Researcher: The target is a MerR family transcriptional regulator from Pseudomonadota, possibly just one domain of it.

Target sequence: MTKQEFLISADLQEQTLEFWLEQRWLIPDETATEARFTDCDIARASLIHDLQRDFGVNDAGVALILHLVDQLHGVREALSLLEETTSLKSRG

Starting minibinder: SEKLRRLVERILEYFELARRERGEDLSEEELDEIIAEAIIAAFIILAAVEGDEEAFELAERYIEDNGFDDEEFMELYERVKRALN

Structure prediction before any mutation:
Amino acid sequence: MTKQEFLISADLQEQTLEFWLEQRWLIPDETATEARFTDCDIARASLIHDLQRDFGVNDAGVALILHLVDQLHGVREALSLLEETTSLKSRG
Amino acid sequence: SEKLRRLVERILEYFELARRERGEDLSEEELDEIIAEAIIAAFIILAAVEGDEEAFELAERYIEDNGFDDEEFMELYERVKRALN
């Protein structure tokens, strides 16, 4: 989806989105000519909203919690792929 | 708690959508896996944010029962704990 559609669906102002992108709290597909947003990004934005609004988590806490969540699900798979390429037997 | 349930639902939605966007169909086995991951993540978040040692102990037990790698879990947990304390 486009940036404008995402702002509406995720209930974000443009300035807030720019801040979240700078913090890498959202990581859209940057390999495209323009940033494209997905339903996954909407769900991630909803999680960020809950952390800030319901739990009162500050910015440093949000960044760390998102890193934790990513390592449990998406990044764990990416780390496995990285481990294959870097090899544990590599002592270089 | 009711906070735990809401966190699980948010994280589960995120995990489910992330898998669908990679073109994966969610089988019953994959759905069970992401539910377990969402529950573990929610326990860790509650432990870190509210200092709920009971939630942390539940997360550890759940990881052991489901065979997750403890090393990655403990490293992540300690990072969250330090950042929030």
């Amino acid at each position: 989806m486009t940036k404008q559609e995402f702002l509406i669906s995720a209930d974000l102002q443009e300035q807030t989105l720019e801040f979240w992108l700078e913090q890498r709290w959202l990581i859209p597909d940057e390999t495209a000519t323009e940033a494209r947003f997905t339903d996954c990004d909407i769900a991630r934005a909803s999680l960020i909203h809950d952390l800030q609004r319901d739990f009162g988590v500050n910015d440093a806490g949000v960044a760390l919690i998102l890193h934790l969540v990513d390592q449990l699900h998406g990044v764990r798979e990416a780390l496995s792929l990285l481990e294959e390429t870097t090899s544990l037997k590599s002592r270089g | 708690s009711e906070k735990l349930r809401r966190l699980v639902e948010r994280i589960l939605e995120y995990f489910e959508l992330a898998r669908r966007e990679r073109g994966e169909d969610l089988s019953e086995e994959e759905l069970d896996e992401i539910i377990a991951e969402a529950i573990i993540a929610a326990f860790i978040i509650l432990a870190a944010v509210e200092g709920d040692e009971e939630a942390f102990e539940l997360a550890e037990r759940y990881i052991e029962d489901n065979g997750f790698d403890d090393e990655e879990f403990m490293e992540l947990y300690e990072r969250v704990k330090r950042a929030l304390n």

Modeller: All structures and binding changes here are computational predictions, not experimental observations.

Researcher: What does R10F+L17P+L76I do to the binder?

Modeller: It is predicted to impair binding. Neither the start nor this variant has a reliable placement on the target, so contacts cannot explain why, though proline may disrupt the binder's first helix. The start remains the best design so far.

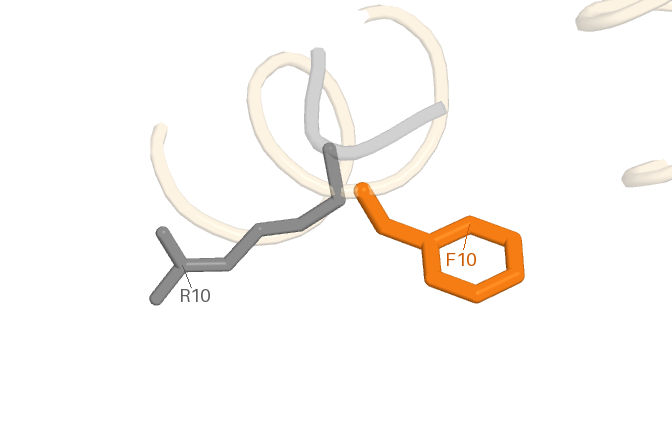
R10F with the old binder overlaid on the new pose, old side chain gray and new orange; target residues, blue in these close-ups, are too distant to appear. In every panel, a dashed line is a polar contact in that particular model; the text follows the consensus of the predictions, so the two can differ.

Researcher: And Y14E+A41P+R79Y?

Modeller: It underperforms in silico and is dropped. The placement is still uncertain, leaving no contacts to interpret. This proline falls in the second helix, where it would remove a backbone hydrogen bond.

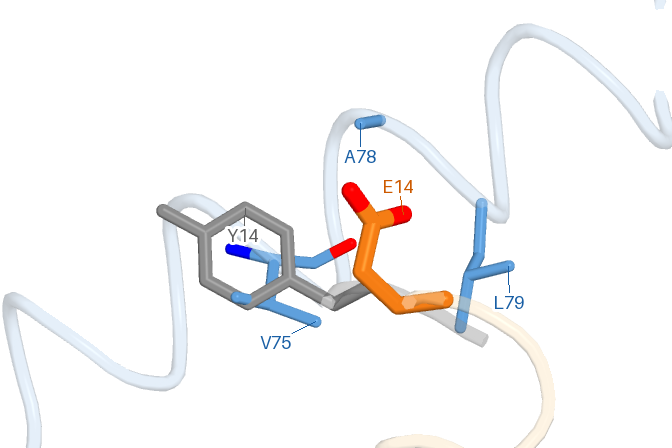
Y14E, with the old binder overlaid on the new pose, beside target Val75, Ala78 and Leu79.

Researcher: What about E13R+A83V?

Modeller: The modelled interface improves, and a credible pose emerges. Binder Arg13 rests against target Ala43, while Val83, in the fourth helix, meets target Leu64. Valine adds nonpolar surface, and arginine may suit this acidic target better than glutamate, but their contributions cannot be separated. This becomes the best design so far.

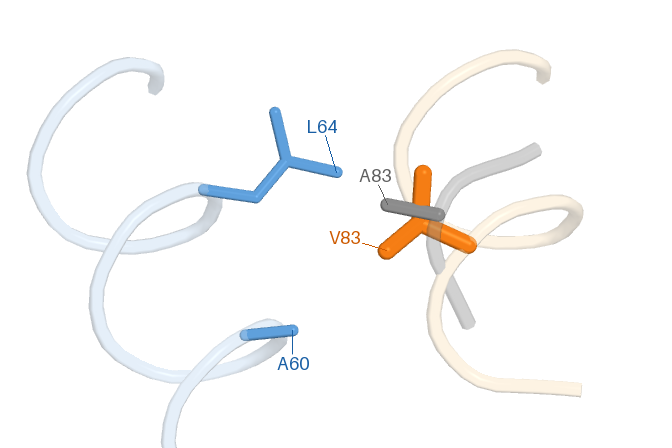
A83V with target Ala60 and Leu64.

Researcher: How does R19S fare on that design?

Modeller: It is predicted to improve binding and is kept. In the first helix, Arg19 lies against target His73, whereas Ser19 hydrogen-bonds to it. A short polar side chain seems to fit better beside that ring than a long, charged one.

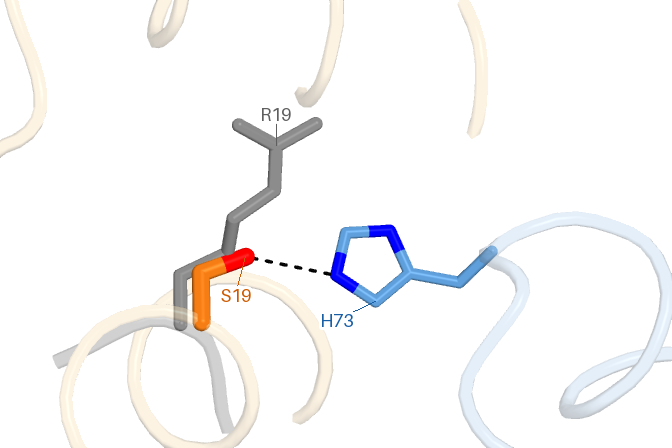
R19S with target His73.

Researcher: What happens with R10Y+F73L+Y77F?

Modeller: The modelled interface deteriorates sharply and the pose becomes unreliable, so the changes are discarded. Binder Arg10 had lain along target Ser46 and Leu47 and formed a salt bridge with Asp50, which tyrosine cannot replace. Binder Phe73 had contacted target Leu72, and Tyr77 only grazed Leu68. The missing charge is a plausible cause, but is not isolated.

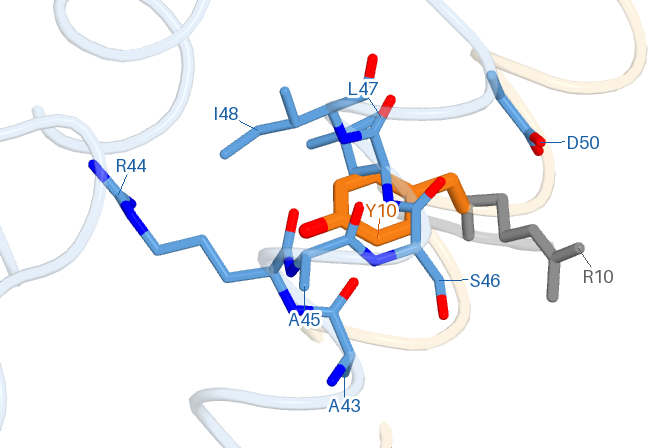
R10Y, with the variant overlaid on the earlier pose, near target Ser46, Leu47 and Asp50.

Researcher: And I45A+V49L+L76V?

Modeller: It is far inferior by the score, has no dependable pose and is rejected. Binder Ile45 had covered target Ile65, Leu76 had met Leu68 and Gln71, and Val49 had brushed Phe55 and Val57. Shortening positions 45 and 76 may leave gaps over this hydrophobic surface that a larger residue at 49 cannot fill.

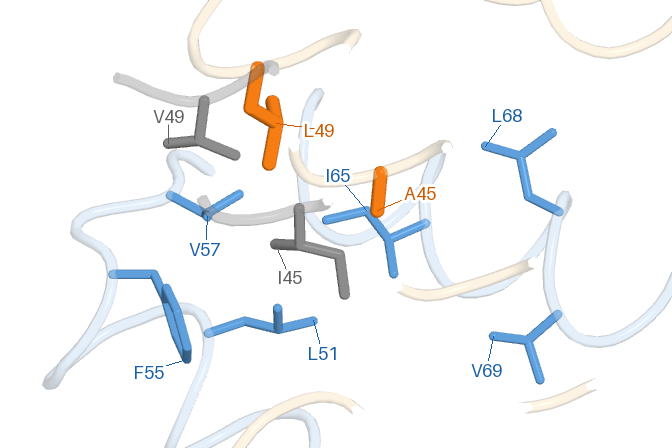
V49L and I45A with target Phe55, Val57, Ile65 and Leu68.

Researcher: What does L17A+S19G+V83D give?

Modeller: It is predicted to be very harmful, with no convincing placement, so it is dropped. Alanine trims the side chain that reached target Asp39 and Cys40, and glycine removes the hydroxyl that could bond to target His73. Aspartate puts a charge where valine met target Leu64. Any of these could contribute.

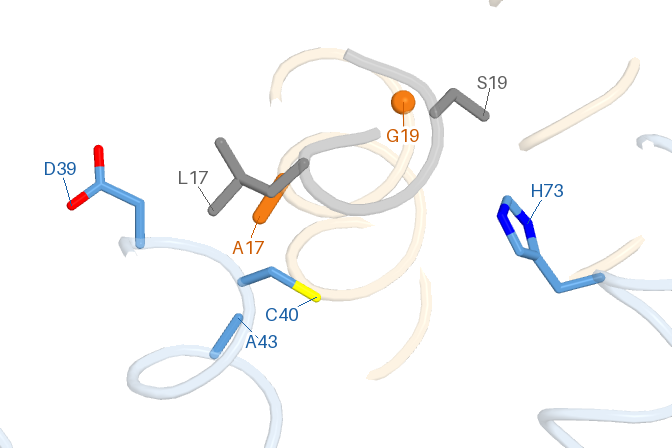
L17A and S19G with target Asp39, Cys40, Ala43 and His73.

Researcher: How about Y14N+F73H+L84F?

Modeller: It underperforms badly in silico, loses its defined pose and is set aside. Binder Tyr14 had nestled against target Cys40 and Arg44 while hydrogen-bonding to Arg44 and Asp70, and asparagine is probably too short to do both jobs. Histidine also makes the contact with target Leu72 more polar, while phenylalanine adds bulk where binder Leu84 only skimmed target Gly61 and Leu64.

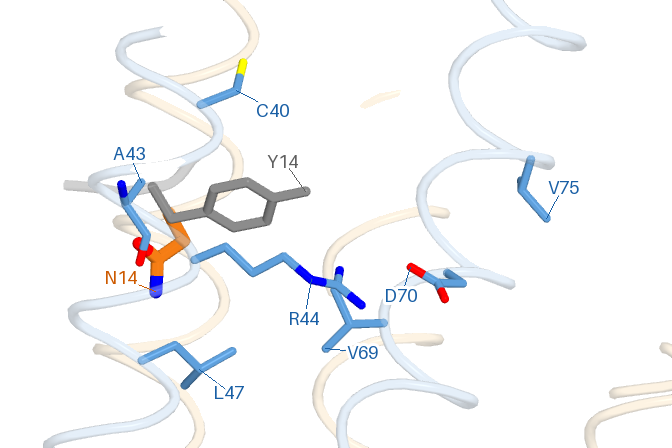
Y14N with target Cys40, Arg44, Val69 and Asp70.

Researcher: What is the effect of I11K+E72Q?

Modeller: Predicted binding is greatly impaired and the placement turns uncertain, so neither change stays. Binder Ile11 had sat against target Leu47, whereas Glu72 had hardly reached Gln71. Burying lysine's charge against a leucine is the likelier problem, though that is an inference.

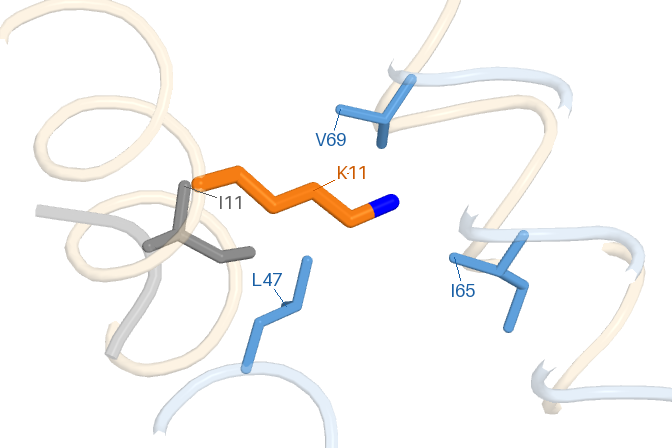
I11K with target Leu47, Ile65 and Val69.

Researcher: And L7V+E21M+L76Q?

Modeller: It is much inferior by the score, lacks a trustworthy pose and is discarded. Valine shortens the reach toward target Phe55, and methionine gives up glutamate's hydrogen bond to target Thr38. Glutamine brings a polar group to the contact with target Leu68. The losses may compound one another.

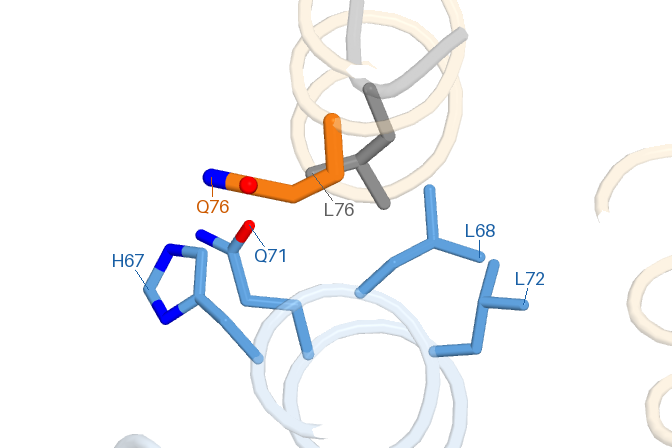
L76Q, with the variant overlaid on the earlier pose, near target Leu68, Gln71 and Leu72.

Researcher: What about F15M+L76M+L84V?

Modeller: It outperforms the best design so far in silico and replaces it. Binder Met15 keeps phenylalanine's contacts with target Val69 and His73. Met76 retains target Leu68 and Gln71 and also reaches Leu72, while Val84 stays peripheral, grazing target Val57 and Gly61. Methionine's long, flexible side chain may follow this nonpolar surface better, although no change is tested alone.

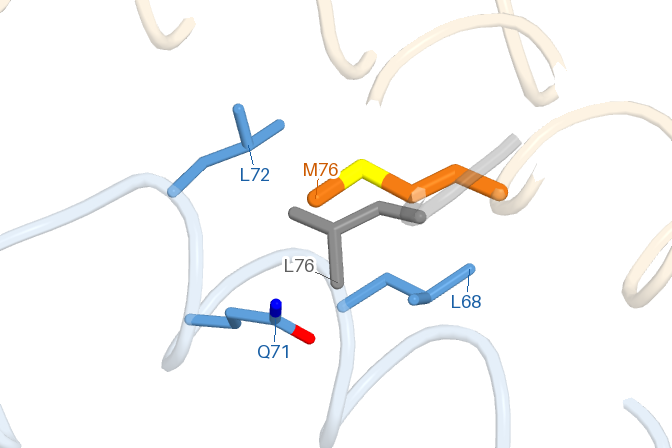
L76M with target Leu68, Gln71 and Leu72.

Researcher: How does R22I+I45M+R79V do?

Modeller: The modelled interface deteriorates severely, leaving the pose in doubt, and the variant is dropped. Isoleucine cannot keep binder Arg22's salt bridge with target Glu77. The other changes reshape the contacts with target Ile65 and Leu64, so the charge pair is only one suspect.

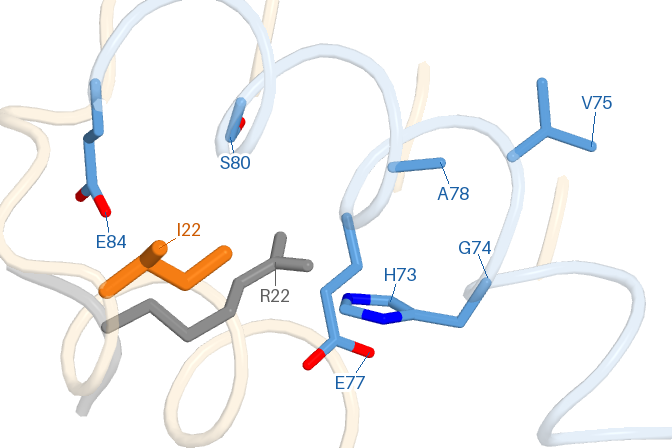
R22I with target His73, Glu77 and Ser80.

Researcher: What does A41V do alone?

Modeller: It is predicted to be harmless but no real help, so it is not kept. In the second helix, valine only brushes target Val69 and Leu72, as alanine does. Elsewhere, binder Lys3 gains a hydrogen bond to the backbone of target Asp54, and Glu24 no longer sits close to the like charge of target Glu77. Binder Met76 loses target Gln71, and these shifts bring no clear net gain.

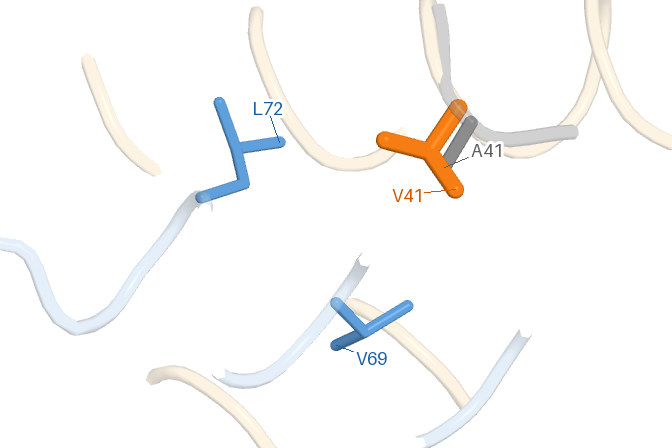
A41V with target Val69 and Leu72.

Researcher: And L17E+E30D?

Modeller: It is predicted to impair binding greatly, with no reliable pose, and is rejected. Glutamate replaces a leucine lying against target Asp39 and Cys40, bringing like charges together. Binder Glu30 had no lasting target contact, though aspartate is less favorable in helices. The contacts do not settle which change matters.

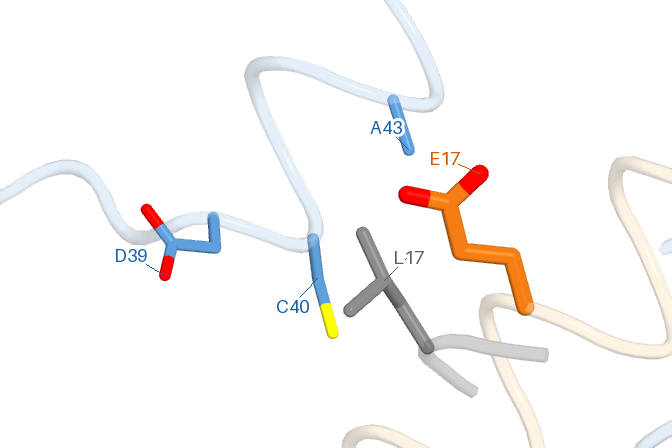
L17E with target Asp39, Cys40 and Ala43.

Researcher: What comes of E16I+A18M+L46K?

Modeller: It is superior by the score and becomes the best design so far. Binder Ala18 had scarcely reached target Cys40, but Met18 contacts both Cys40 and His73. Lys46 lies against target Phe55, which leucine only grazed, while position 16 makes no steady contact either way. The longer side chains plausibly fill unused space.

Elsewhere, binder Lys3 bonds to the backbone of target Asp54, and Met15 shifts from target Val69 to Leu72. Binder Glu37 loses its hydrogen bond to target His73, and Met76 loses target Gln71.

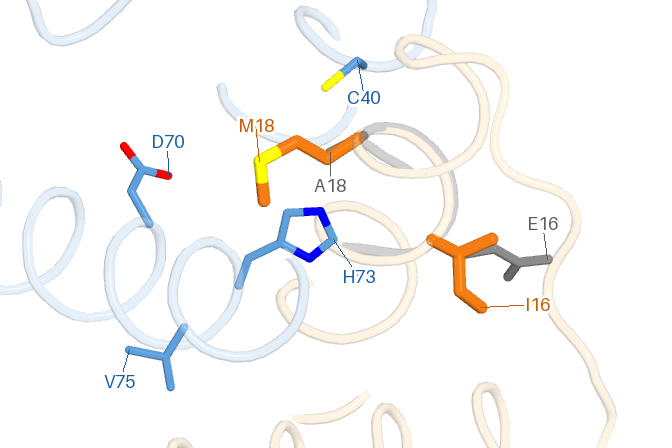
A18M and E16I with target Cys40, Asp70, His73 and Val75.

Researcher: How about S19R+M76L+V83A?

Modeller: It is predicted to be strongly harmful and is discarded, although it still has a defined pose. Binder Ala83 only skims target Leu64, losing valine's contact with Ala60 and the backbone hydrogen bond to Asn58. Leu76 touches target His67 as well as Leu68. Arg19 still hydrogen-bonds to target His73, so serine's earlier advantage probably involves size as well as bonding. Binder Arg13 also loses target Ala43. Thinner packing at 83 is a likely contributor, but all three changes revert together.

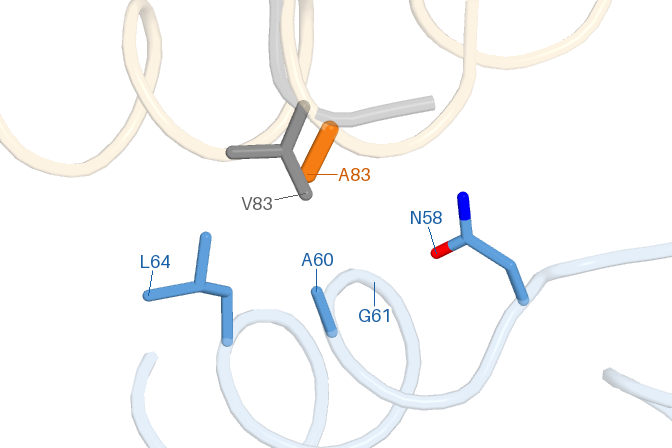
V83A with target Asn58, Ala60, Gly61 and Leu64.

Researcher: And L17E+E37R+R79T?

Modeller: It is predicted to be roughly neutral and is not adopted. Binder Glu17 sits near the like charge of target Asp39, but keeps leucine's contacts and adds Ala43. Arg37 gives up the salt bridge to target Arg76 and merely brushes Leu72, while Thr79 preserves the contact with target Leu64. Glutamate at 17 is therefore tolerable in this setting, and the contacts do not explain why it fares so differently alongside E30D.

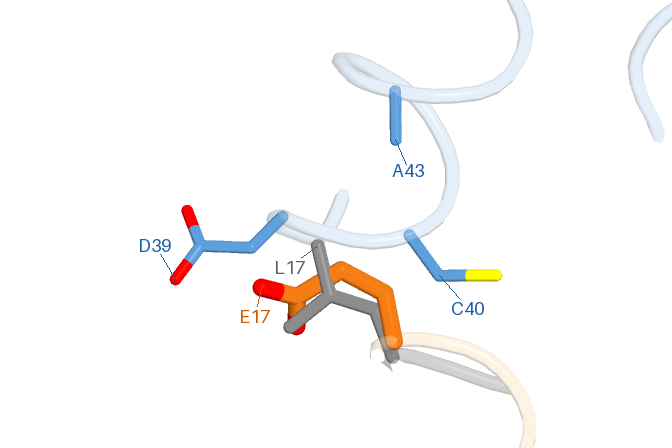
L17E with target Asp39, Cys40 and Ala43.

Researcher: Which design is best overall?

Modeller: The one carrying E13R+F15M+E16I+A18M+R19S+L46K+L76M+A83V+L84V. It far outperforms the start in silico and has a confidently modelled interface.

Its sequence: SEKLRRLVERILRYMILMSRERGEDLSEEELDEIIAEAIIAAFIIKAAVEGDEEAFELAERYIEDNGFDDEEFMEMYERVKRVVN

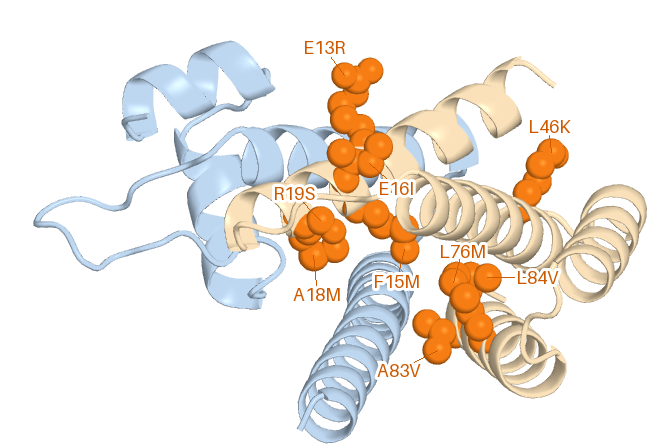
The final complex, target pale blue and binder pale orange, with side chains that differ from the start as orange spheres.

Researcher: What does this target want from a binder?

Modeller: The predictions favor a nonpolar center bordered by matched charges and hydrogen bonds. On the binder's first helix, that means Leu7 against target Phe55, Ile11 against Leu47, and methionines at 15 and 18 reaching Leu72, Cys40 and His73. Binder Tyr14 combines ring packing with hydrogen bonds to target Arg44 and Asp70, and a small polar residue at 19 suits target His73.

From the second and fourth helices, hydrophobic Ile45, Val49, Phe73, Met76, Val80 and Val83 cover the target's Phe55, Val57, Leu64, Ile65, Leu68 and Leu72. Around them, binder Arg6, Arg10 and Arg22 pair with target Asp50, Asp54 and Glu77. Binder Glu21 hydrogen-bonds to target Thr38, and Glu33 and Glu37 pair with target Arg76, though the Glu37 bridge appears dispensable.

The predictions disfavor prolines within helices, charges at binder positions 11 and 83, shrinking Tyr14 or the central hydrophobic residues, and removing Arg10 or Arg22. Most of that evidence comes from combined changes, so it points to the pattern more firmly than to any single residue.